# Mutating a nanobody against a DUF2000 family protein

A tyrosine on a helix, flanked by leucine, isoleucine and proline side chains, marks the site that this nanobody covers on a DUF2000 family protein from Providencia huaxiensis. All structures and binding effects here are model predictions, and experiments might show otherwise.

Target sequence: MIFNPAEHRCAIVVNQDLSNGLVMNAASVIGVSLGNKVNNIVGEDLNSTDNINYPGVIYVPLPILKSPEQYIKEIEVAALKVNEIYVIPFRVC

Starting nanobody: QVQLQESGGGLVQPGGSLRLSCAASGSVSSILLEGWYRQPPGKQREWVATILFNGLPAYADSVKGRFAISRDNAKNTVYLQMNDLKPEDTAVYYCNAQSAYGESWGQGTQVTVSS

Co-folded model of the target and the binder:
């Protein structure tokens, strides 16, 4: 998939009952998959005047939203039925 | 910053209908998820329905088939159409919006279903 900021938006939805450590881990894992599977979502590298290279990062907002687990299950199934949505599911078992 | 204002609550007979409205103002273009929760008398607040920014809805099992959530993007307003109301639907209904900047709640609107 090729990301287009004029046409696409992204967000991470997590179970509201997870501990902060689990939320951070889930968001990190989803973010790695997002950067690998979605082209054009990571920006250019930056080079400082001191010749230090800073690798590019995501250049659009990636908000983390909280939700009841029931909602996540419902919306995940519904989103898979819509061709315009790219879904990266992640389960903490 | 997003501000939310609910309206449309009231007293209704069992089997009746009401439509709740939640008007959003402020940073409305940043809103990603909107939804309705309710707090029945003496109980904890519970999830009712949610709508994603692309219009995709989800519902709690207790209201599925009777309630419908929708959004009018031109008015920045989310609706909850409540049909076939039952006494157990009596609660204060709150709207919720989530964005990159955080979460906002309305002040709530009372729905009372009584014969």
């Amino acid at each position: 998939m090729i990301f287009n900021p004029a046409e696409h938006r992204c967000a991470i939805v997590v179970n509201q009952d997870l501990s902060n450590g689990l939320v951070m881990n889930a968001a990190s894992v989803i973010g790695v998959s997002l950067g690998n599977k979605v082209n054009n979502i990571v920006g250019e590298d930056l080079n400082s005047t001191d010749n230090i290279n800073y690798p590019g990062v995501i250049y659009v907002p990636l908000p983390i939203l909280k939700s009841p687990e029931q909602y996540i299950k419902e919306i995940e199934v519904a989103a898979l039925k819509v061709n315009e949505i790219y879904v990266i599911p992640f389960r903490v078992c | 910053q997003v501000q939310l204002q609910e309206s449309g609550g009231g007293l209704v007979q069992p089997g009746g209908s009401l439509r709740l409205s939640c008007a959003a103002s402020g940073s409305v273009s940043s809103i990603l998820l909107e939804g309705w929760y309710r707090q029945p008398p003496g109980k904890q607040r519970e999830w009712v329905a949610t709508i994603l920014f692309n219009g995709l809805p989800a519902y709690a099992d207790s209201v599925k088939g009777r309630f419908a959530i929708s959004r009018d993007n031109a008015k920045n307003t989310v609706y909850l159409q409540m049909n076939d109301l039952k006494p157990e639907d009596t609660a204060v209904y709150y709207c919720n919006a989530q964005s990159a900047y955080g979460e906002s709640w309305g002040q709530g609107t009372q729905v009372t279903v009584s014969s």

Numbering is sequential along each chain and follows no antibody scheme. At the start, the target's tyrosine, Y71, is surrounded by binder residues L33, W47, T50 and A58.

## Candidate 1: L52F

L52F seems to hurt predicted binding. In the starting design, this CDR2 leucine rests against I75 on the target helix, whereas the phenylalanine variant cannot be placed reliably. A rigid ring may be too bulky here, and L52 stays.

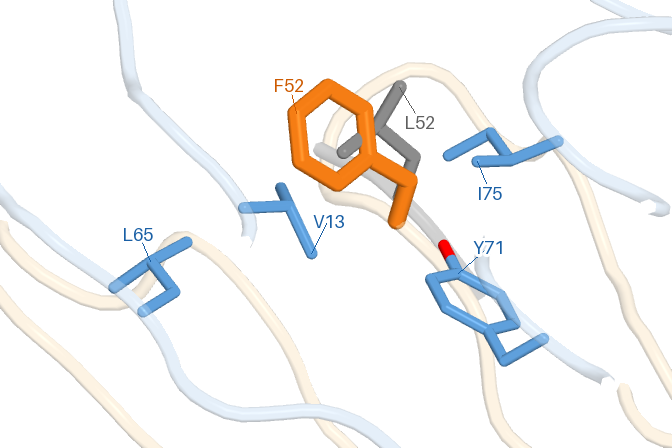
L52F is shown with the old side chain in gray, the new one in orange, and target residues V13, L65, Y71 and I75 in blue. The close-ups each come from a single predicted structure, whose polar contacts are dashed; the discussion ignores those that don't recur across predictions.

## Candidate 2: L33V

With L33V, predicted binding suffers. L33 in CDR1 spans target L65, on a strand, and Y71, on the helix. The variant has no dependable pose, but valine is plausibly too short to reach both. Leucine is kept.

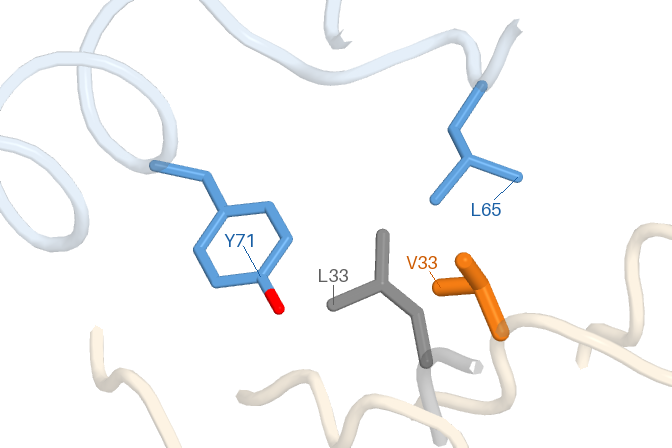
L33V is shown beside target L65 and Y71.

## Candidate 3: L32H

Next to the best design so far, still the starting one, the L32H variant is predicted to bind worse. L32 in CDR1 lies against target P63 and L65. Histidine may fit this nonpolar pair less well, though its contacts are too uncertain to read. The mutation is dropped.

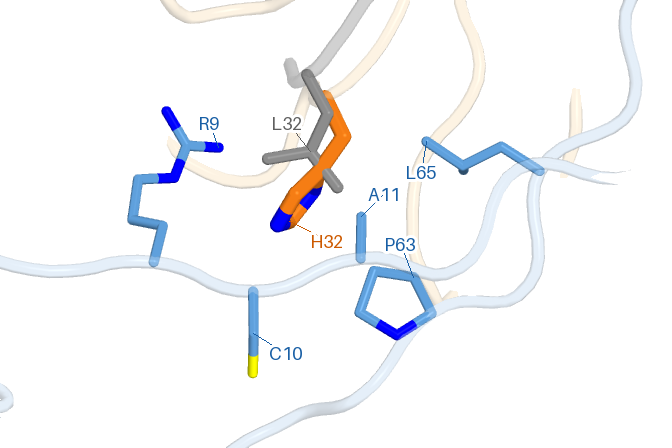
L32H is shown among target R9, C10, A11, P63 and L65.

## Candidate 4: T50L

T50L seems to help modelled binding. Threonine at this CDR2 position touches only target Y71, while leucine also reaches S67. The longer, nonpolar side chain probably fills the space beside the ring more fully. Elsewhere, binder L56 loses contact with target A78, and binder Q98 with target L65. T50L is carried forward.

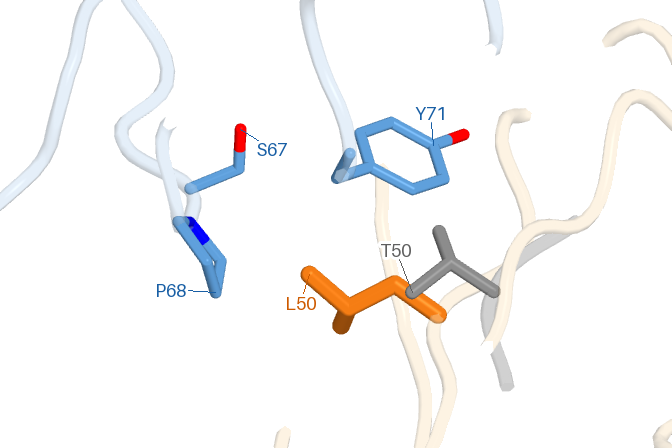
T50L is shown with target S67, P68 and Y71.

## Candidate 5: L50I

Computed binding suffers with L50I. Leucine's fit against target S67 and Y71 gives way to an uncertain pose. The two side chains are isomers, so shape is the likely cause: isoleucine, like the original threonine, branches right next to the backbone. L50 stays.

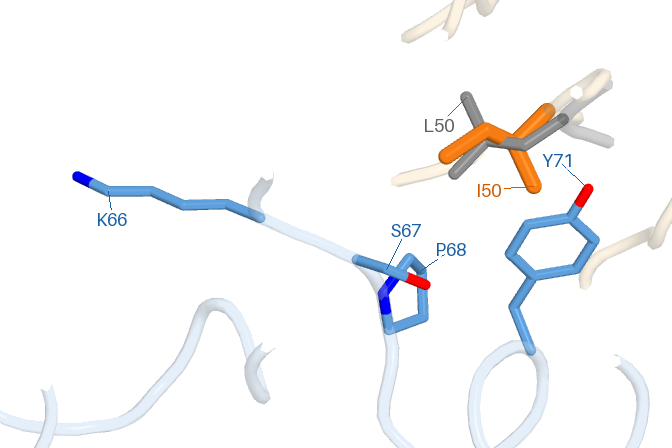
L50I is shown near target K66, S67, P68 and Y71.

## Candidate 6: Y59I

The Y59I variant is expected to bind worse than the best design so far. With either residue, the CDR2 backbone here forms a hydrogen bond to target Q70, so the contacts do not explain the loss. Tyrosine is retained.

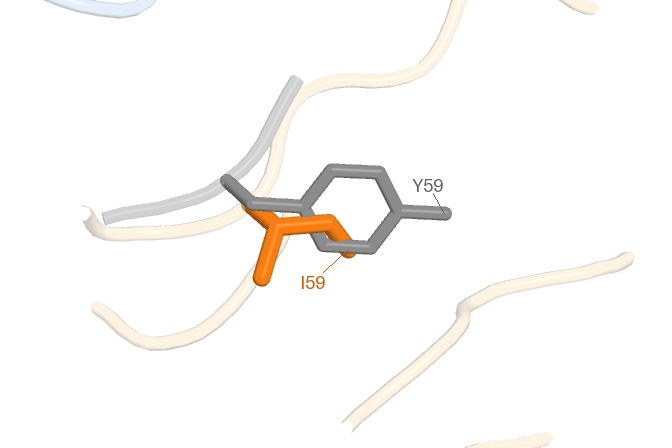
Y59I is shown with no target residue close enough to be drawn.

## Candidate 7: L50D

L50D seems to hurt predicted binding badly. Leucine sits against target S67 and Y71, and the aspartate variant finds no convincing placement. Burying a carboxylate beside the ring would probably strip it of water without supplying a partner charge. Leucine again stays.

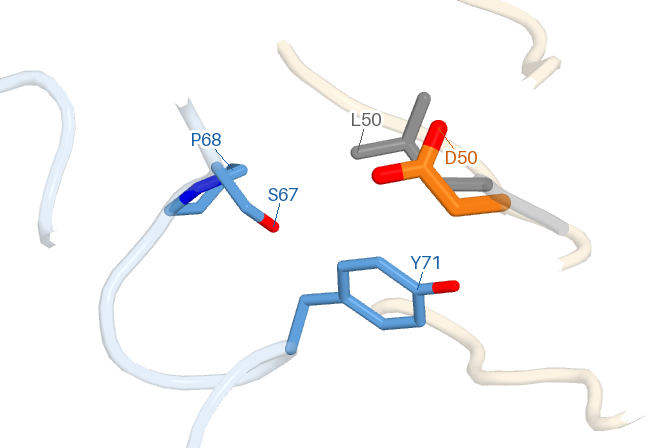
L50D is shown beside target S67, P68 and Y71.

## Candidate 8: A100V

With A100V, modelled binding is essentially unaffected. Alanine and valine at this CDR3 position both touch target P63, and the extra methyl groups find no new partner. A100 is kept.

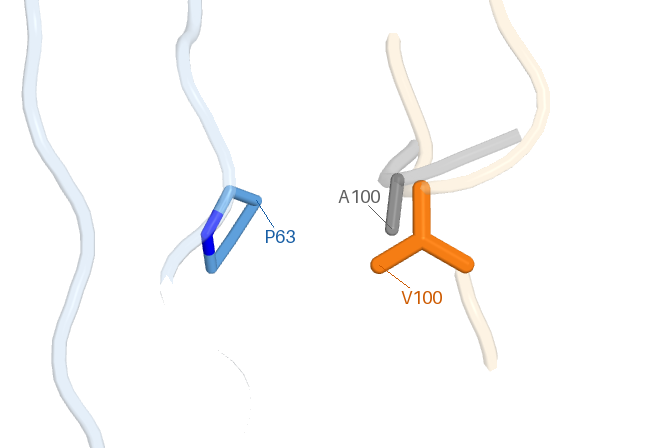
A100V is shown next to target P63.

## Candidate 9: L32D

Compared with the best design so far, the L32D variant is predicted to bind better. Aspartate keeps leucine's contacts with target P63 and L65 and adds a salt bridge to R9, in a target loop. Binder I31 also gains a backbone hydrogen bond to R9. Charge pairing likely explains the gain, and histidine had no negative charge to offer. L32D joins T50L.

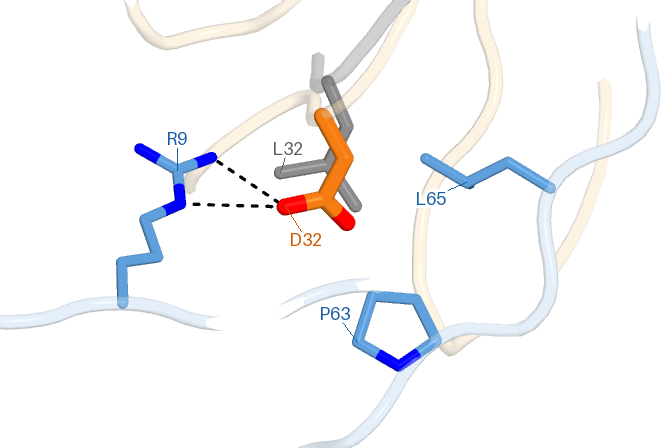
L32D is shown with target R9, P63 and L65.

## Candidate 10: A58V and Q98Y

Together, A58V and Q98Y seem to hurt computed binding severely. A58 in CDR2 nestles against target Y71 and E74. Q98 in CDR3 is by now touching target L65 again, and it hydrogen bonds to the backbone of K66. The variant has no trustworthy pose. Valine may crowd the helix, or tyrosine may forfeit the hydrogen bond, but the effects cannot be separated. Both are dropped.

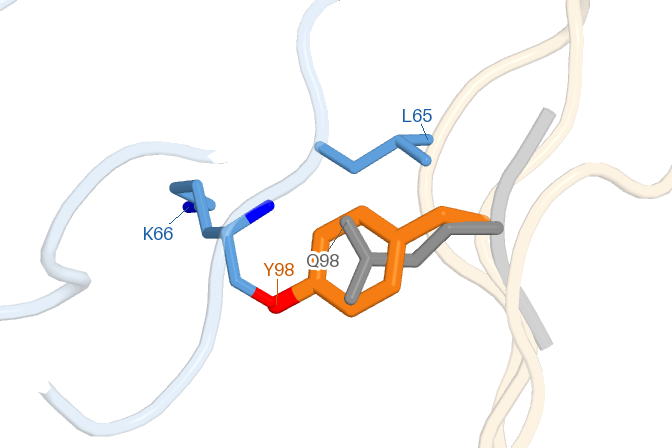
Q98Y is shown near target L65 and K66, with the variant laid onto the earlier design's pose.

## Candidate 11: F53W and P57L

With F53W and P57L, both in CDR2, predicted binding improves. F53 touches only target R9, while tryptophan spreads across R9, C10 and A11. Binder P57 grazes target Y71, and leucine grazes Y71 and I75. Binder L56 loses its contact with target A79. Wider coverage of the loop by the larger ring is a plausible cause, but neither mutation is tested alone. Both are carried forward.

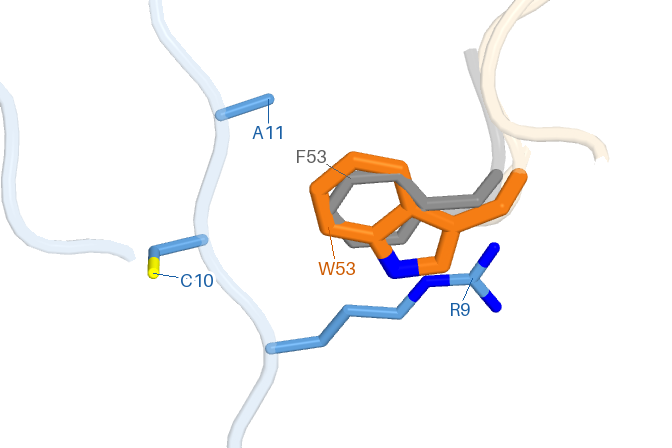
F53W is shown with target R9, C10 and A11.

## Candidate 12: L56S

The L56S variant is predicted to bind far worse than the best design so far. L56 in CDR2 leans on target I75 and makes a backbone hydrogen bond to Y71. Serine still hydrogen bonds to Y71, but the I75 contact disappears, as does the bond from the backbone of binder L52 to Y71. A sizeable nonpolar side chain may be what holds this loop against the helix. L56 stays.

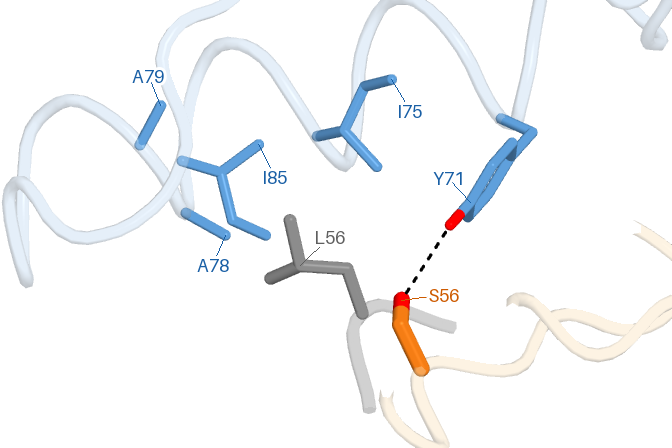
L56S is shown among target Y71, I75, A78, A79 and I85.

## Candidate 13: I51V

I51V seems not to matter for modelled binding. Either residue at this CDR2 position only brushes target Y71, so removing a methyl group changes little at the interface. I51 is retained.

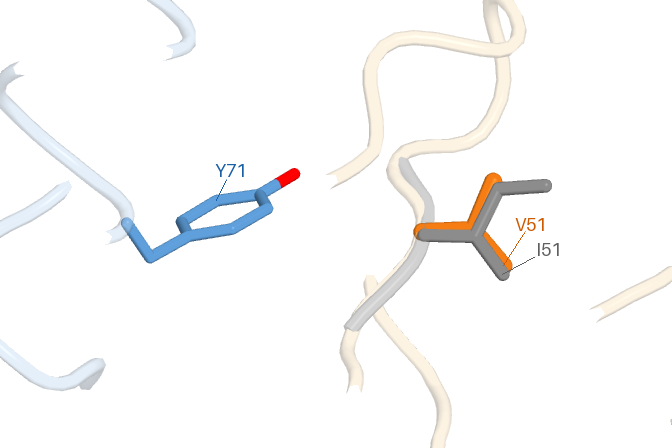
I51V is shown near target Y71.

## Candidate 14: A100M

Computed binding is about the same with A100M. Methionine keeps alanine's contact with target P63 and extends to P61, while binder Q98 loses contact with target L65. These changes may cancel, or each may count for little. Alanine stays.

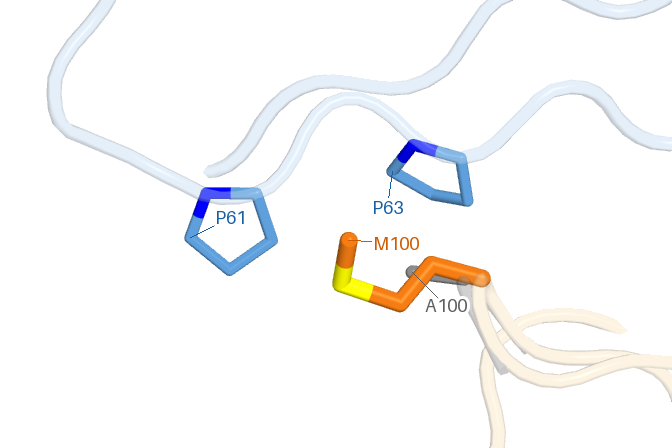
A100M is shown beside target P61 and P63.

## Candidate 15: L56Y and S99W

Next to the best design so far, the variant with L56Y and S99W is expected to bind worse. Tyrosine preserves leucine's backbone bond to target Y71 and its contact with I75, and adds A78, A79 and V82. In CDR3, tryptophan only skims target P63 and L65, as serine does. The contacts do not account for the decline, and either mutation could be responsible. Neither is kept.

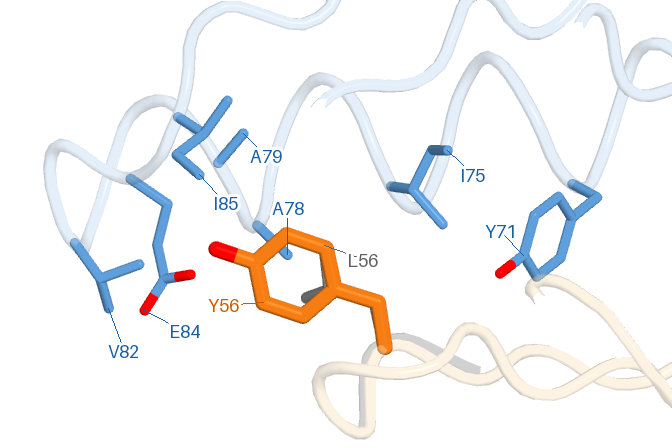
L56Y is shown among target residues including Y71, I75, A78, A79 and V82.

## Candidate 16: S99N and A100Y

S99N with A100Y seems to make little difference to predicted binding. Asparagine, like serine, stays at the fringe of target P63 and L65. Tyrosine covers target P61, L62 and P63, where alanine meets only P63. Extra contact along this stretch again brings no apparent benefit, and the pair is not adopted.

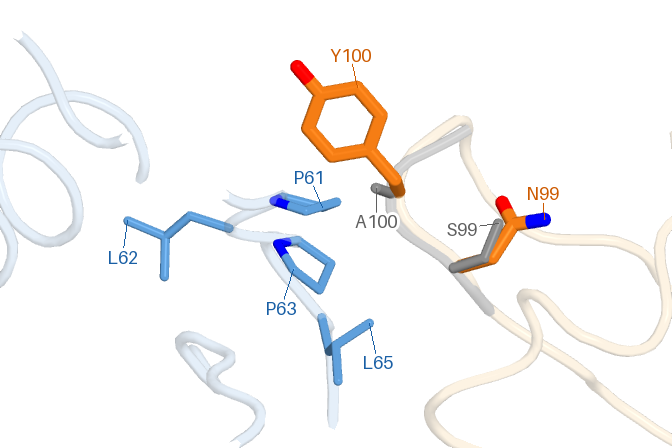
A100Y and S99N are shown with target P61, L62, P63 and L65.

## Candidate 17: S30L and L56M

With S30L and L56M, modelled binding is largely unaffected. Position 30 in CDR1 hardly reaches target R9 as either serine or leucine. Methionine keeps the backbone bond to target Y71 and the I75 contact, and extends to A78, A79 and I85. A flexible nonpolar chain appears to be tolerated here, though it is not tested alone. Neither mutation is carried forward.

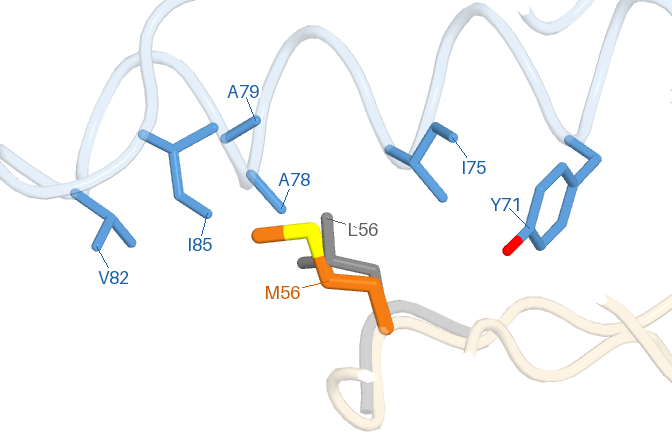
L56M is shown among target Y71, I75, A78, A79, V82 and I85.

## The design with L32D, T50L, F53W and P57L

Candidate 11 is the best overall. It is predicted to bind far better than the starting nanobody, and its interface is modelled with confidence.

Final sequence: QVQLQESGGGLVQPGGSLRLSCAASGSVSSIDLEGWYRQPPGKQREWVALILWNGLLAYADSVKGRFAISRDNAKNTVYLQMNDLKPEDTAVYYCNAQSAYGESWGQGTQVTVSS

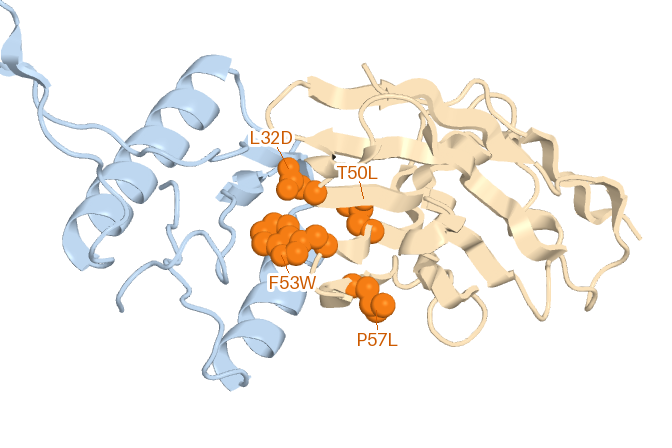
The whole final complex is shown with the target in pale blue, the binder in pale orange, and side chains that differ from the start as orange spheres.

## What this target wants from a binder

The predictions favor a close, mostly nonpolar fit around target Y71, supplied by binder L33, W47, L50 and A58, with backbone hydrogen bonds from L52 and L56. Leucine is the preferred side chain among those tried at binder positions 33, 50 and 52. Position 56 appears to need a nonpolar chain that reaches target I75, such as leucine or perhaps methionine.

At the target's R9 loop, they favor aspartate at binder position 32 for its salt bridge, along with W53 and L57 as a pair. The final model also has hydrogen bonds from binder Q98 to target K66 and from binder Y59 to target Q70, plus an untested salt bridge from binder K64 to target E74.

In the binder, the predictions argue most strongly against aspartate at 50, serine at 56, and A58V combined with Q98Y. They also disfavor L32H, L33V, L50I, L52F, Y59I, and L56Y combined with S99W. Larger side chains at position 100 bring no predicted gain, which suggests that matching shape near Y71 and charge near R9 matters more than simply touching more of the target.